A binder for this site on a GNAT family acetyltransferase from Selenomonas has to solve a mixed chemical problem. Methionine, leucine, valine and tyrosine side chains offer nonpolar surface to cover, but they lie among charged residues and backbone groups that need water or a polar partner.

Target sequence: MPKKELIYLRPAEYADAMLLFQWRNDRETRANSLHGEKIVYEDHVRWLKSVLGTEKAKHFYILMVNNMPTGQIRLSIDQETALISYSIDVRFRARGYGRLILQMMEDKLGEENEHLHLVGYVKKENIASRRAFIALKYTEYSENDLLRYEKRIGIAGRPRE

Starting binder: MEELLKKLKAEAEKHPGDEFAQEQVEQLVYVYELLKKAGIKNKDVWEALEYSIQKMYEYLKKQ

Modelled complex:
Amino acid sequence: MPKKELIYLRPAEYADAMLLFQWRNDRETRANSLHGEKIVYEDHVRWLKSVLGTEKAKHFYILMVNNMPTGQIRLSIDQETALISYSIDVRFRARGYGRLILQMMEDKLGEENEHLHLVGYVKKENIASRRAFIALKYTEYSENDLLRYEKRIGIAGRPRE
Amino acid sequence: MEELLKKLKAEAEKHPGDEFAQEQVEQLVYVYELLKKAGIKNKDVWEALEYSIQKMYEYLKKQ
Repeated sequence: MPKKELIYLRPAEYADAMLLFQWRNDRETRANSLHGEKIVYEDHVRWLKSVLGTEKAKHFYILMVNNMPTGQIRLSIDQETALISYSIDVRFRARGYGRLILQMMEDKLGEENEHLHLVGYVKKENIASRRAFIALKYTEYSENDLLRYEKRIGIAGRPRE
Repeated sequence: MEELLKKLKAEAEKHPGDEFAQEQVEQLVYVYELLKKAGIKNKDVWEALEYSIQKMYEYLKKQ
């Protein structure tokens, strides 16, 4: 079977609540995030319902690898600026899936002809995430104790096809 | 809910080598017991848990 048929993004759904909760509360994920505090399940459910019940759910995906949910990526969009939040299940880290999920989201935006200014914030000690953004040609800026990665998708006036 | 969770646990016992499923089932049971002990009445919270249990059950039935 072709490898692409085994790896895909699917929309996040309410039934993913426990999976997403586990990923958000994972120690390594919290250590790499801007807000590393443990999440109470009831607050998580409230948050998830609010996200899935709005247009923000349009860019919220689960990475599936051989029928296994492997990670998530979500864009928080304000006008043309899209803040990236992504995480990979600890069992699948260090296998290139962080780069892959970012690339797959970019490809999806390109297919939809979306014009977005993608932004990711990364702690300096999160080497894996830094490498993923750099490999995908994001521009790096230093901002206090964080790195800010930027990339414009759907370059205005440049046809894609 | 309690009957669905019992079915899930029984199905998970058929797949002891599936670490993903074992961890998910353990977390579902833990959260269920915590919410029950705390007397949580929020319908959305219980619905989210039920959907997650059902999704995990369907995953295991396909193994």

All structures here are computed, and every gain, loss or tie in binding is a calculated estimate with no measurement behind it.

The starting binder meets the target with two helices. From helix 2, F20 rests on target L19, M68, P69 and R91, while Q27, L28 and V31 gather around target M18. Helix 3 lies along target Y14, A15 and V45, with salt bridges from binder D44 to target K49 and from binder K55 to target E13. Each trial mutates the best design so far, called the template, and is compared with it. Mutations always refer to binder positions.

## Trial 1: E23Y + N42E

With E23Y + N42E, predicted binding is reduced. In the template, E23 on helix 2 forms a salt bridge with target R91, which tyrosine cannot do, and loop residue N42 has no steady contact with the target. The variant cannot be placed with confidence, so its contacts are unknown and either mutation could be responsible. The starting design remains the template.

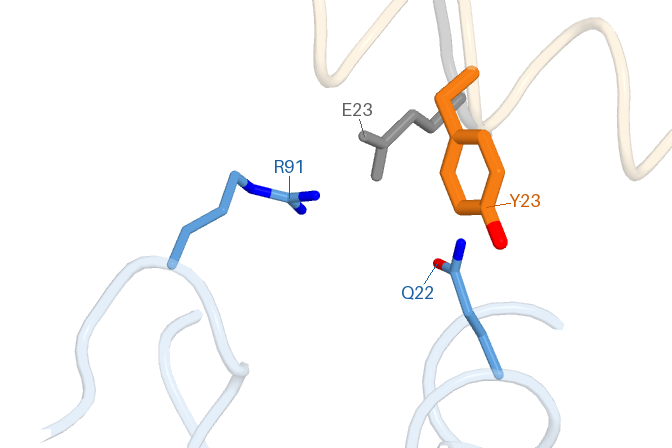
E23Y near target Q22 and R91, with the variant laid onto the earlier pose, the old side chain gray, the new one orange and target residues blue. Here and below, any dashes link polar atoms that lie close in one sampled model; some don't hold up in repeat predictions, and the text doesn't count them.

## Trial 2: A48V

A48V is expected to give a much stronger binder. On helix 3, alanine touches target Y14 and V45, whereas valine packs against V45 alone. Elsewhere, binder E23 gains a hydrogen bond to target Q22. These changes hardly explain so large a gain, though the branched side chain may fill the nonpolar space beside target V45 better than a methyl group does. A48V enters the template.

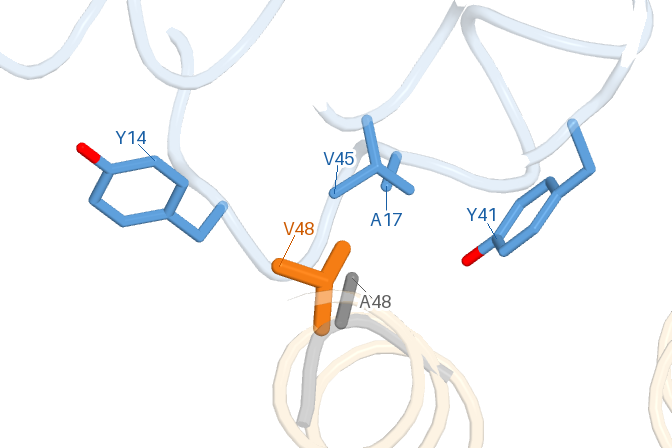
A48V with target Y14, A17, Y41 and V45.

## Trial 3: E23R + Y51L

E23R + Y51L greatly improves predicted binding. The contacts would not suggest it: position 23 gives up its hydrogen bond to target Q22 and its salt bridge to target R91, and now holds a positive charge near that arginine. Binder F20 also loses touch with R91. On helix 3, Y51 lies against target Y14 and A15, while L51 keeps only A15. Leucine may fit more comfortably there, but the credit cannot be divided. Both mutations are carried forward.

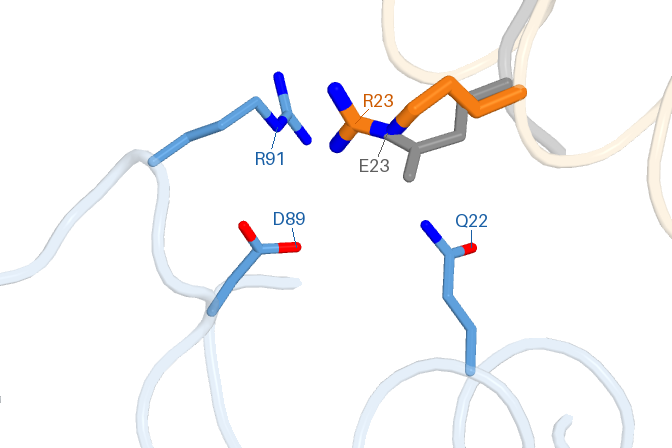
E23R with target Q22, D89 and R91.

## Trial 4: V48L + L51Y

The V48L + L51Y variant is far less likely to bind, by the model. It replaces the helix 3 residues that pack against target V45 and A15, and no reliable binding arrangement emerges. Tyrosine at 51 has already been accommodated beside V48, which casts some suspicion on the shape of leucine at 48. Reversing Y51L may also be costly, however. The template keeps V48 and L51.

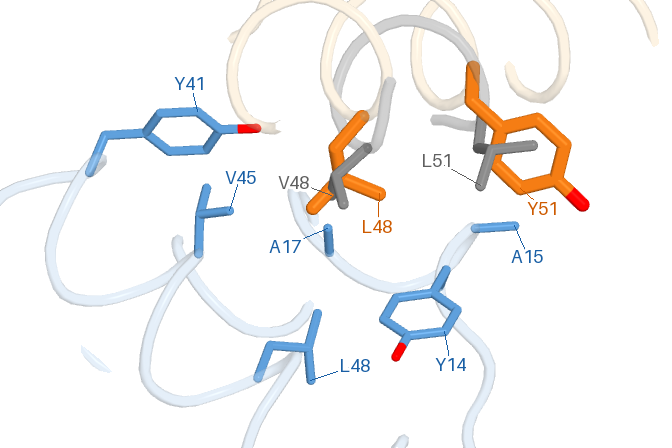
V48L + L51Y with the target's Y14, A15, A17, Y41, V45 and L48.

## Trial 5: F20Y + V31I

F20Y + V31I leaves predicted binding essentially unchanged. Both are conservative mutations on helix 2. Tyrosine keeps the ring against target M68 and P69 but loses L19, and isoleucine covers target M18 and Y41 as valine does. Binder Q27 additionally reaches target Q22. Each position seems to have room for a small addition, unless opposing effects cancel. Neither mutation is kept.

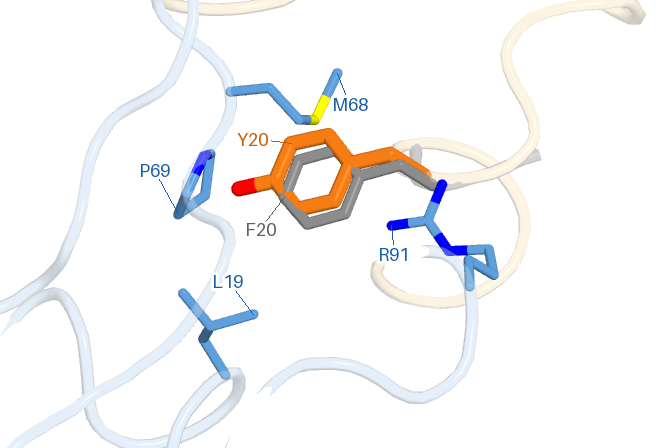
F20Y with target L19, M68, P69 and R91.

## Trial 6: F20I + L35M

F20I + L35M makes a much poorer predicted binder. In the template, F20 spans target L19, M68 and P69, and L35, further along helix 2, leans on target Y41. The model finds no convincing placement for the variant. Both replacements are nonpolar, so shape is a likely issue: isoleucine lacks the flat face of a ring, and methionine is more flexible than leucine. Their effects cannot be separated, and both are dropped.

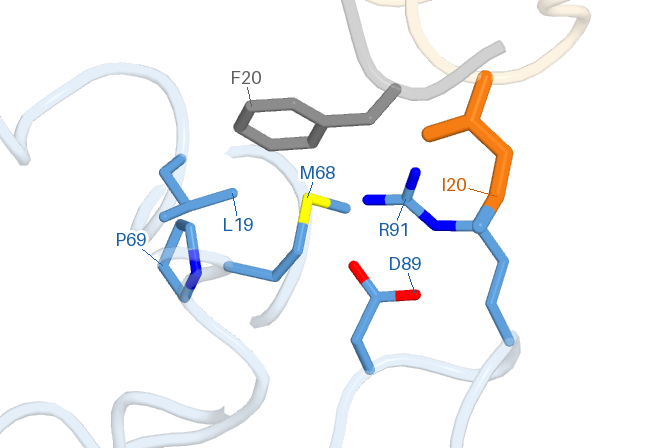
F20I with target L19, M68, P69, D89 and R91.

## Trial 7: S52D

S52D reduces predicted binding. Serine on helix 3 hydrogen bonds to the target backbone at A15 and M18. Aspartate touches both residues but keeps only the bond to M18, and binder L51 comes away from A15. A new salt bridge from binder K55 to target D16 does not make up the difference. A small hydroxyl can both donate and accept hydrogen bonds, which probably suits this spot better than a carboxylate that only accepts them and is costly to bury. S52 stays.

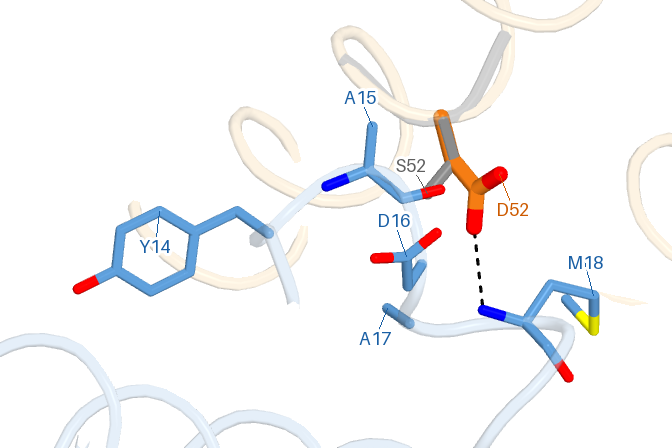
S52D with target Y14, A15, D16, A17 and M18.

## Trial 8: V48N + L51Y

Predicted binding falls sharply with V48N + L51Y. The variant has no dependable position on the target, so only the old contacts, with target V45 and A15, offer clues. Asparagine puts a polar amide where valine meets a nonpolar side chain, plausibly a poor exchange, but the return of tyrosine at 51 again clouds the cause. The template is retained.

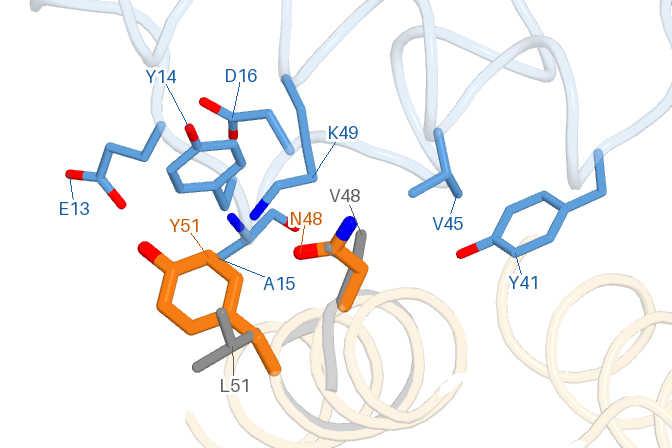
V48N + L51Y laid onto the earlier pose, with target residues including Y14, A15, V45 and K49.

## Trial 9: R23N

R23N is about as good a predicted binder as the template. Asparagine removes the positive charge near target R91 and forms a hydrogen bond to target Q22. That looks helpful, yet the tie suggests that neither feature matters much here, and that the gain in trial 3 does not specifically require arginine. The template keeps R23.

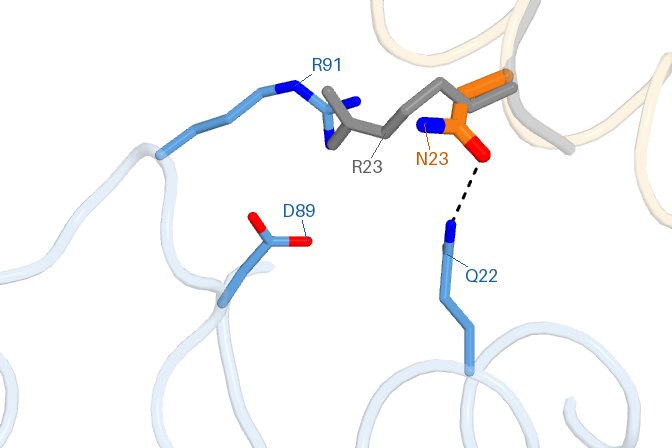
R23N with target Q22, D89 and R91.

## Trial 10: V48M + L51P

V48M + L51P is expected to be a far weaker binder. The residues facing target V45 and A15 are again replaced, and the resulting complex is too uncertain to interpret. Proline lacks a backbone amide hydrogen and could distort helix 3 right beside S52, while methionine trades a compact side chain for a long, flexible one. Either might do the damage, and neither is adopted.

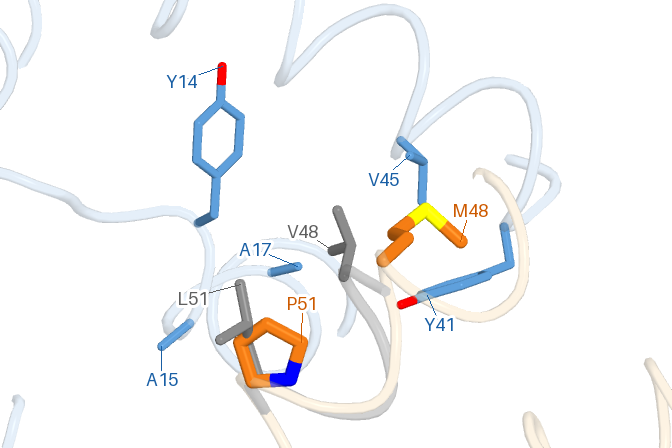
V48M + L51P laid onto the earlier pose, with target Y14, A15, A17, Y41 and V45.

## Trial 11: F20K + Y59A

By the model, F20K + Y59A makes binding much less likely. Lysine puts a positive charge where F20 covers nonpolar target L19, M68 and P69, close to target R91. Y59 on helix 3 only grazes target N67 and M68, although its ring could also support the binder's fold. Position 20 is the more obvious suspect, but with paired mutations and no trustworthy pose this remains an inference. The template stands.

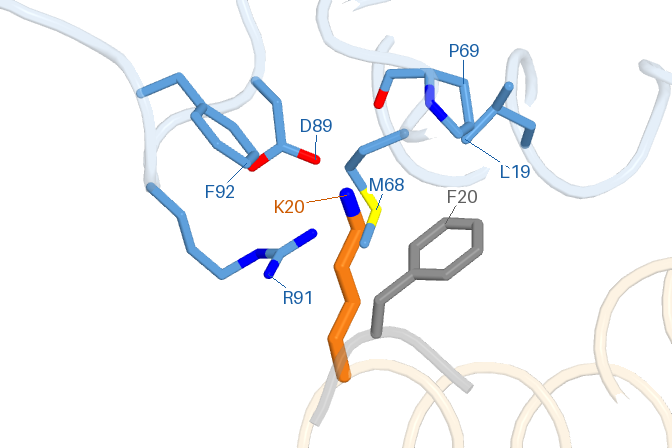
F20K laid onto the earlier pose, with target residues including L19, M68, P69 and R91.

## Trial 12: I40V + V48I

With I40V + V48I, predicted binding is improved. Loop position 40 packs against target E42 before and after. At 48, valine touches only target V45, while isoleucine also reaches Y14 and K49. Isoleucine keeps the branch next to the backbone and adds a carbon, which may extend a fit that already works. The new contacts point to position 48, though its effect is not isolated.

Both mutations join the template. In this new model, binder R23 forms a salt bridge with target D26, binder Q24 packs on target M18, and binder F20 touches target R91 again.

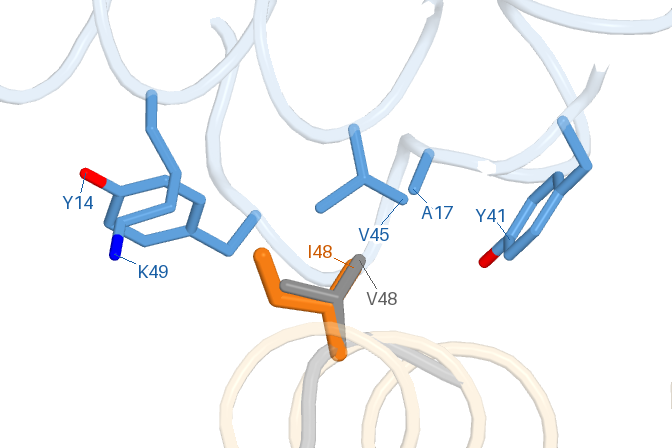
V48I with target Y14, A17, Y41, V45 and K49.

## Trial 13: E26K + S52D

E26K + S52D gives a poorer predicted binder. Position 26 on helix 2 makes no steady target contact with either charge. D52 again loses the hydrogen bond to the backbone of target A15 while keeping the one to M18. Binder R23, Q24 and L51 also lose their respective contacts with target D26, M18 and A15. The resemblance to trial 7 implicates aspartate, and both mutations are discarded.

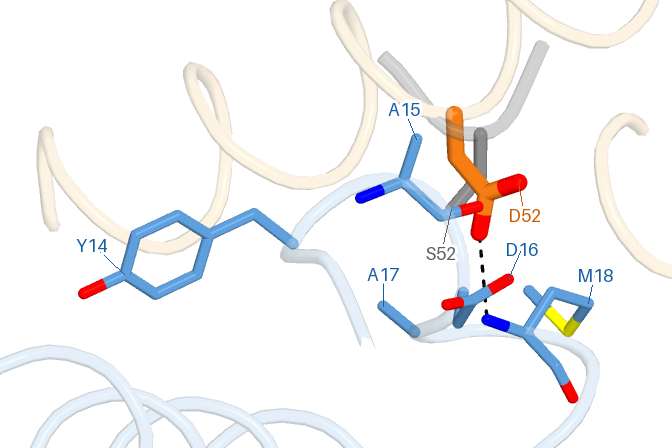
S52D with target Y14, A15, D16, A17 and M18.

## Trial 14: Q24M

Predicted binding is about the same with Q24M. Glutamine on helix 2 packs against target M18 and hydrogen bonds to target Q22 and the backbone of L19. Methionine gives up those bonds and packs against both M18 and L19, while the salt bridge from binder R23 to target D26 disappears. Nonpolar contact apparently offsets the polar losses. Q24 stays in the template.

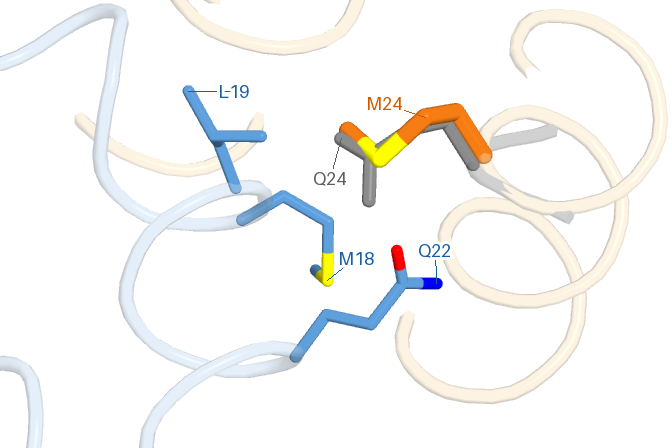
Q24M with target M18, L19 and Q22.

## Trial 15: S52D

S52D alone, now on the template containing I48, is expected to be a weaker binder. The backbone bond to target A15 is lost, along with the same R23, Q24 and L51 contacts as in trial 13, so those losses do not require E26K. Binder K55 gains a salt bridge to target D16 and binder R23 packs against target R91, but these appear not to compensate. Serine is retained.

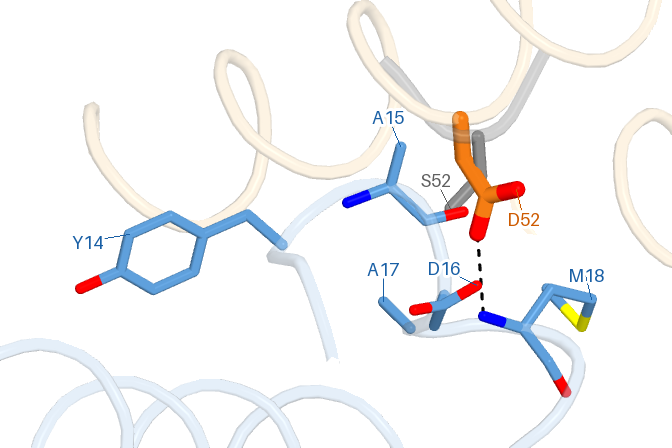
S52D beside target Y14, A15, D16, A17 and M18.

## Trial 16: N42D + S52D

N42D + S52D greatly reduces predicted binding. No credible placement is found, so the fate of the backbone bonds at position 52 is unknown. The drop exceeds that of S52D alone, suggesting an added cost from N42D even though N42 has no steady target contact. An acid here might disturb the loop or be repelled by target E42, which would also fit trial 1. Neither mutation is kept.

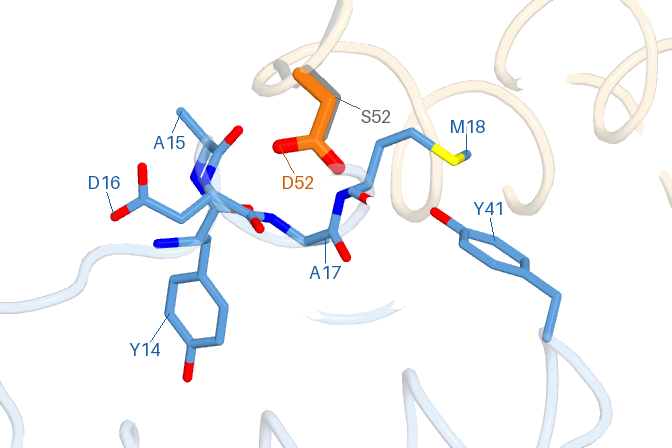
S52D laid onto the earlier pose, with target residues including A15, D16, M18 and Y41.

## Trial 17: F20L

The F20L variant is less likely to bind, by the model. Phenylalanine reaches target L19, M68, P69 and R91, whereas leucine touches only M68 and P69. This single mutation suggests that nonpolar character alone is insufficient. Tyrosine makes the same reduced set of contacts in trial 5 without a penalty for that variant, so the broad face of the ring may matter more than reach. F20 remains.

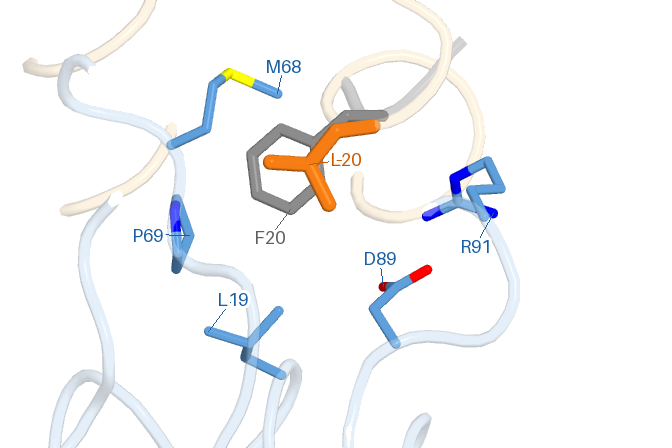
F20L with target L19, M68, P69, D89 and R91.

## Trial 18: V25A + S52D

V25A + S52D is a far poorer predicted binder. D52 keeps its backbone bond to target M18 but loses the one to A15, and the R23, Q24 and L51 contacts vanish as before, despite new salt bridges from binder E19 to target R91 and binder K55 to target D16. Position 25 on helix 2 has no steady target contact in either form, so the interface does not explain why the loss exceeds that of S52D alone. Valine may help pack the binder's own core. The template is unchanged.

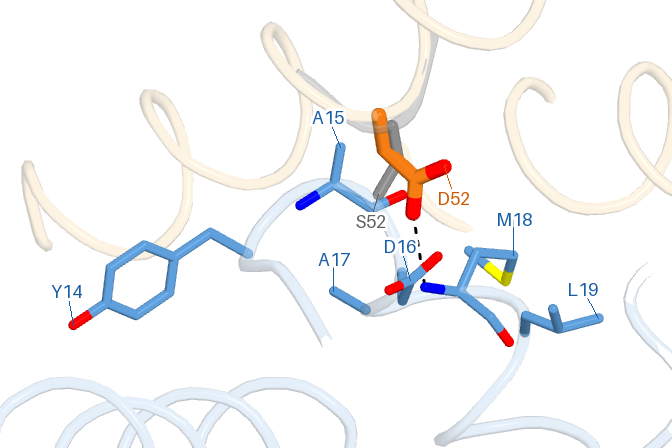
S52D with target Y14, A15, D16, A17, M18 and L19.

## The resulting design

The best design is the template from trial 12, which differs from the start by E23R + I40V + A48I + Y51L. It is expected to be a much stronger binder than the starting design, and its interface is predicted with confidence.

Final binder: MEELLKKLKAEAEKHPGDEFAQRQVEQLVYVYELLKKAGVKNKDVWEILELSIQKMYEYLKKQ

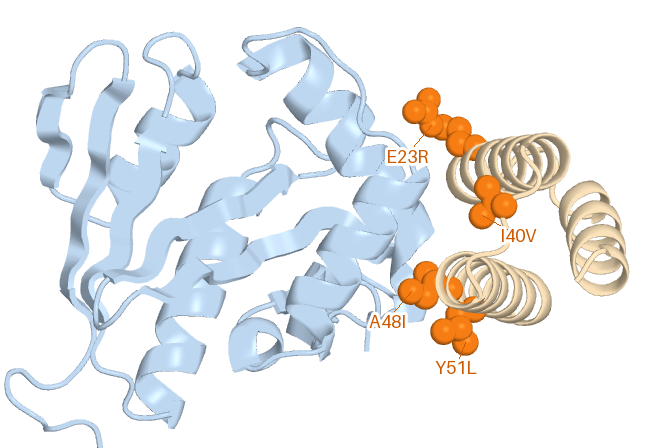
The whole final complex, with the target pale blue, the binder pale orange and the side chains that differ from the start as orange spheres.

## What this target wants

The predictions favor a nonpolar interface with closely matched shapes. Binder position 20 prefers an aromatic ring over target M68 and P69. Position 48 does well with valine or isoleucine against target V45, and the best design pairs isoleucine with leucine at 51, against target A15. Binder Q27, L28, V31, L35 and V45 cover the surface from target M18 to Y41 and V45, though their individual contributions are not isolated.

Among polar positions, the predictions favor serine at 52, bonded to the target backbone at A15 and M18. Binder D44 and K55 keep their salt bridges to target K49 and E13, but are never varied. Positions 23 and 24 are more permissive, accepting arginine or asparagine and glutamine or methionine, respectively.

The clearest things to avoid are aspartate at 52 and loss of the ring at 20. Paired mutations also argue, less firmly, against leucine, methionine or asparagine at 48, tyrosine or proline at 51, an acid at 42 and alanine at 25. In these models, an extra salt bridge does not rescue a poor fit against the target backbone.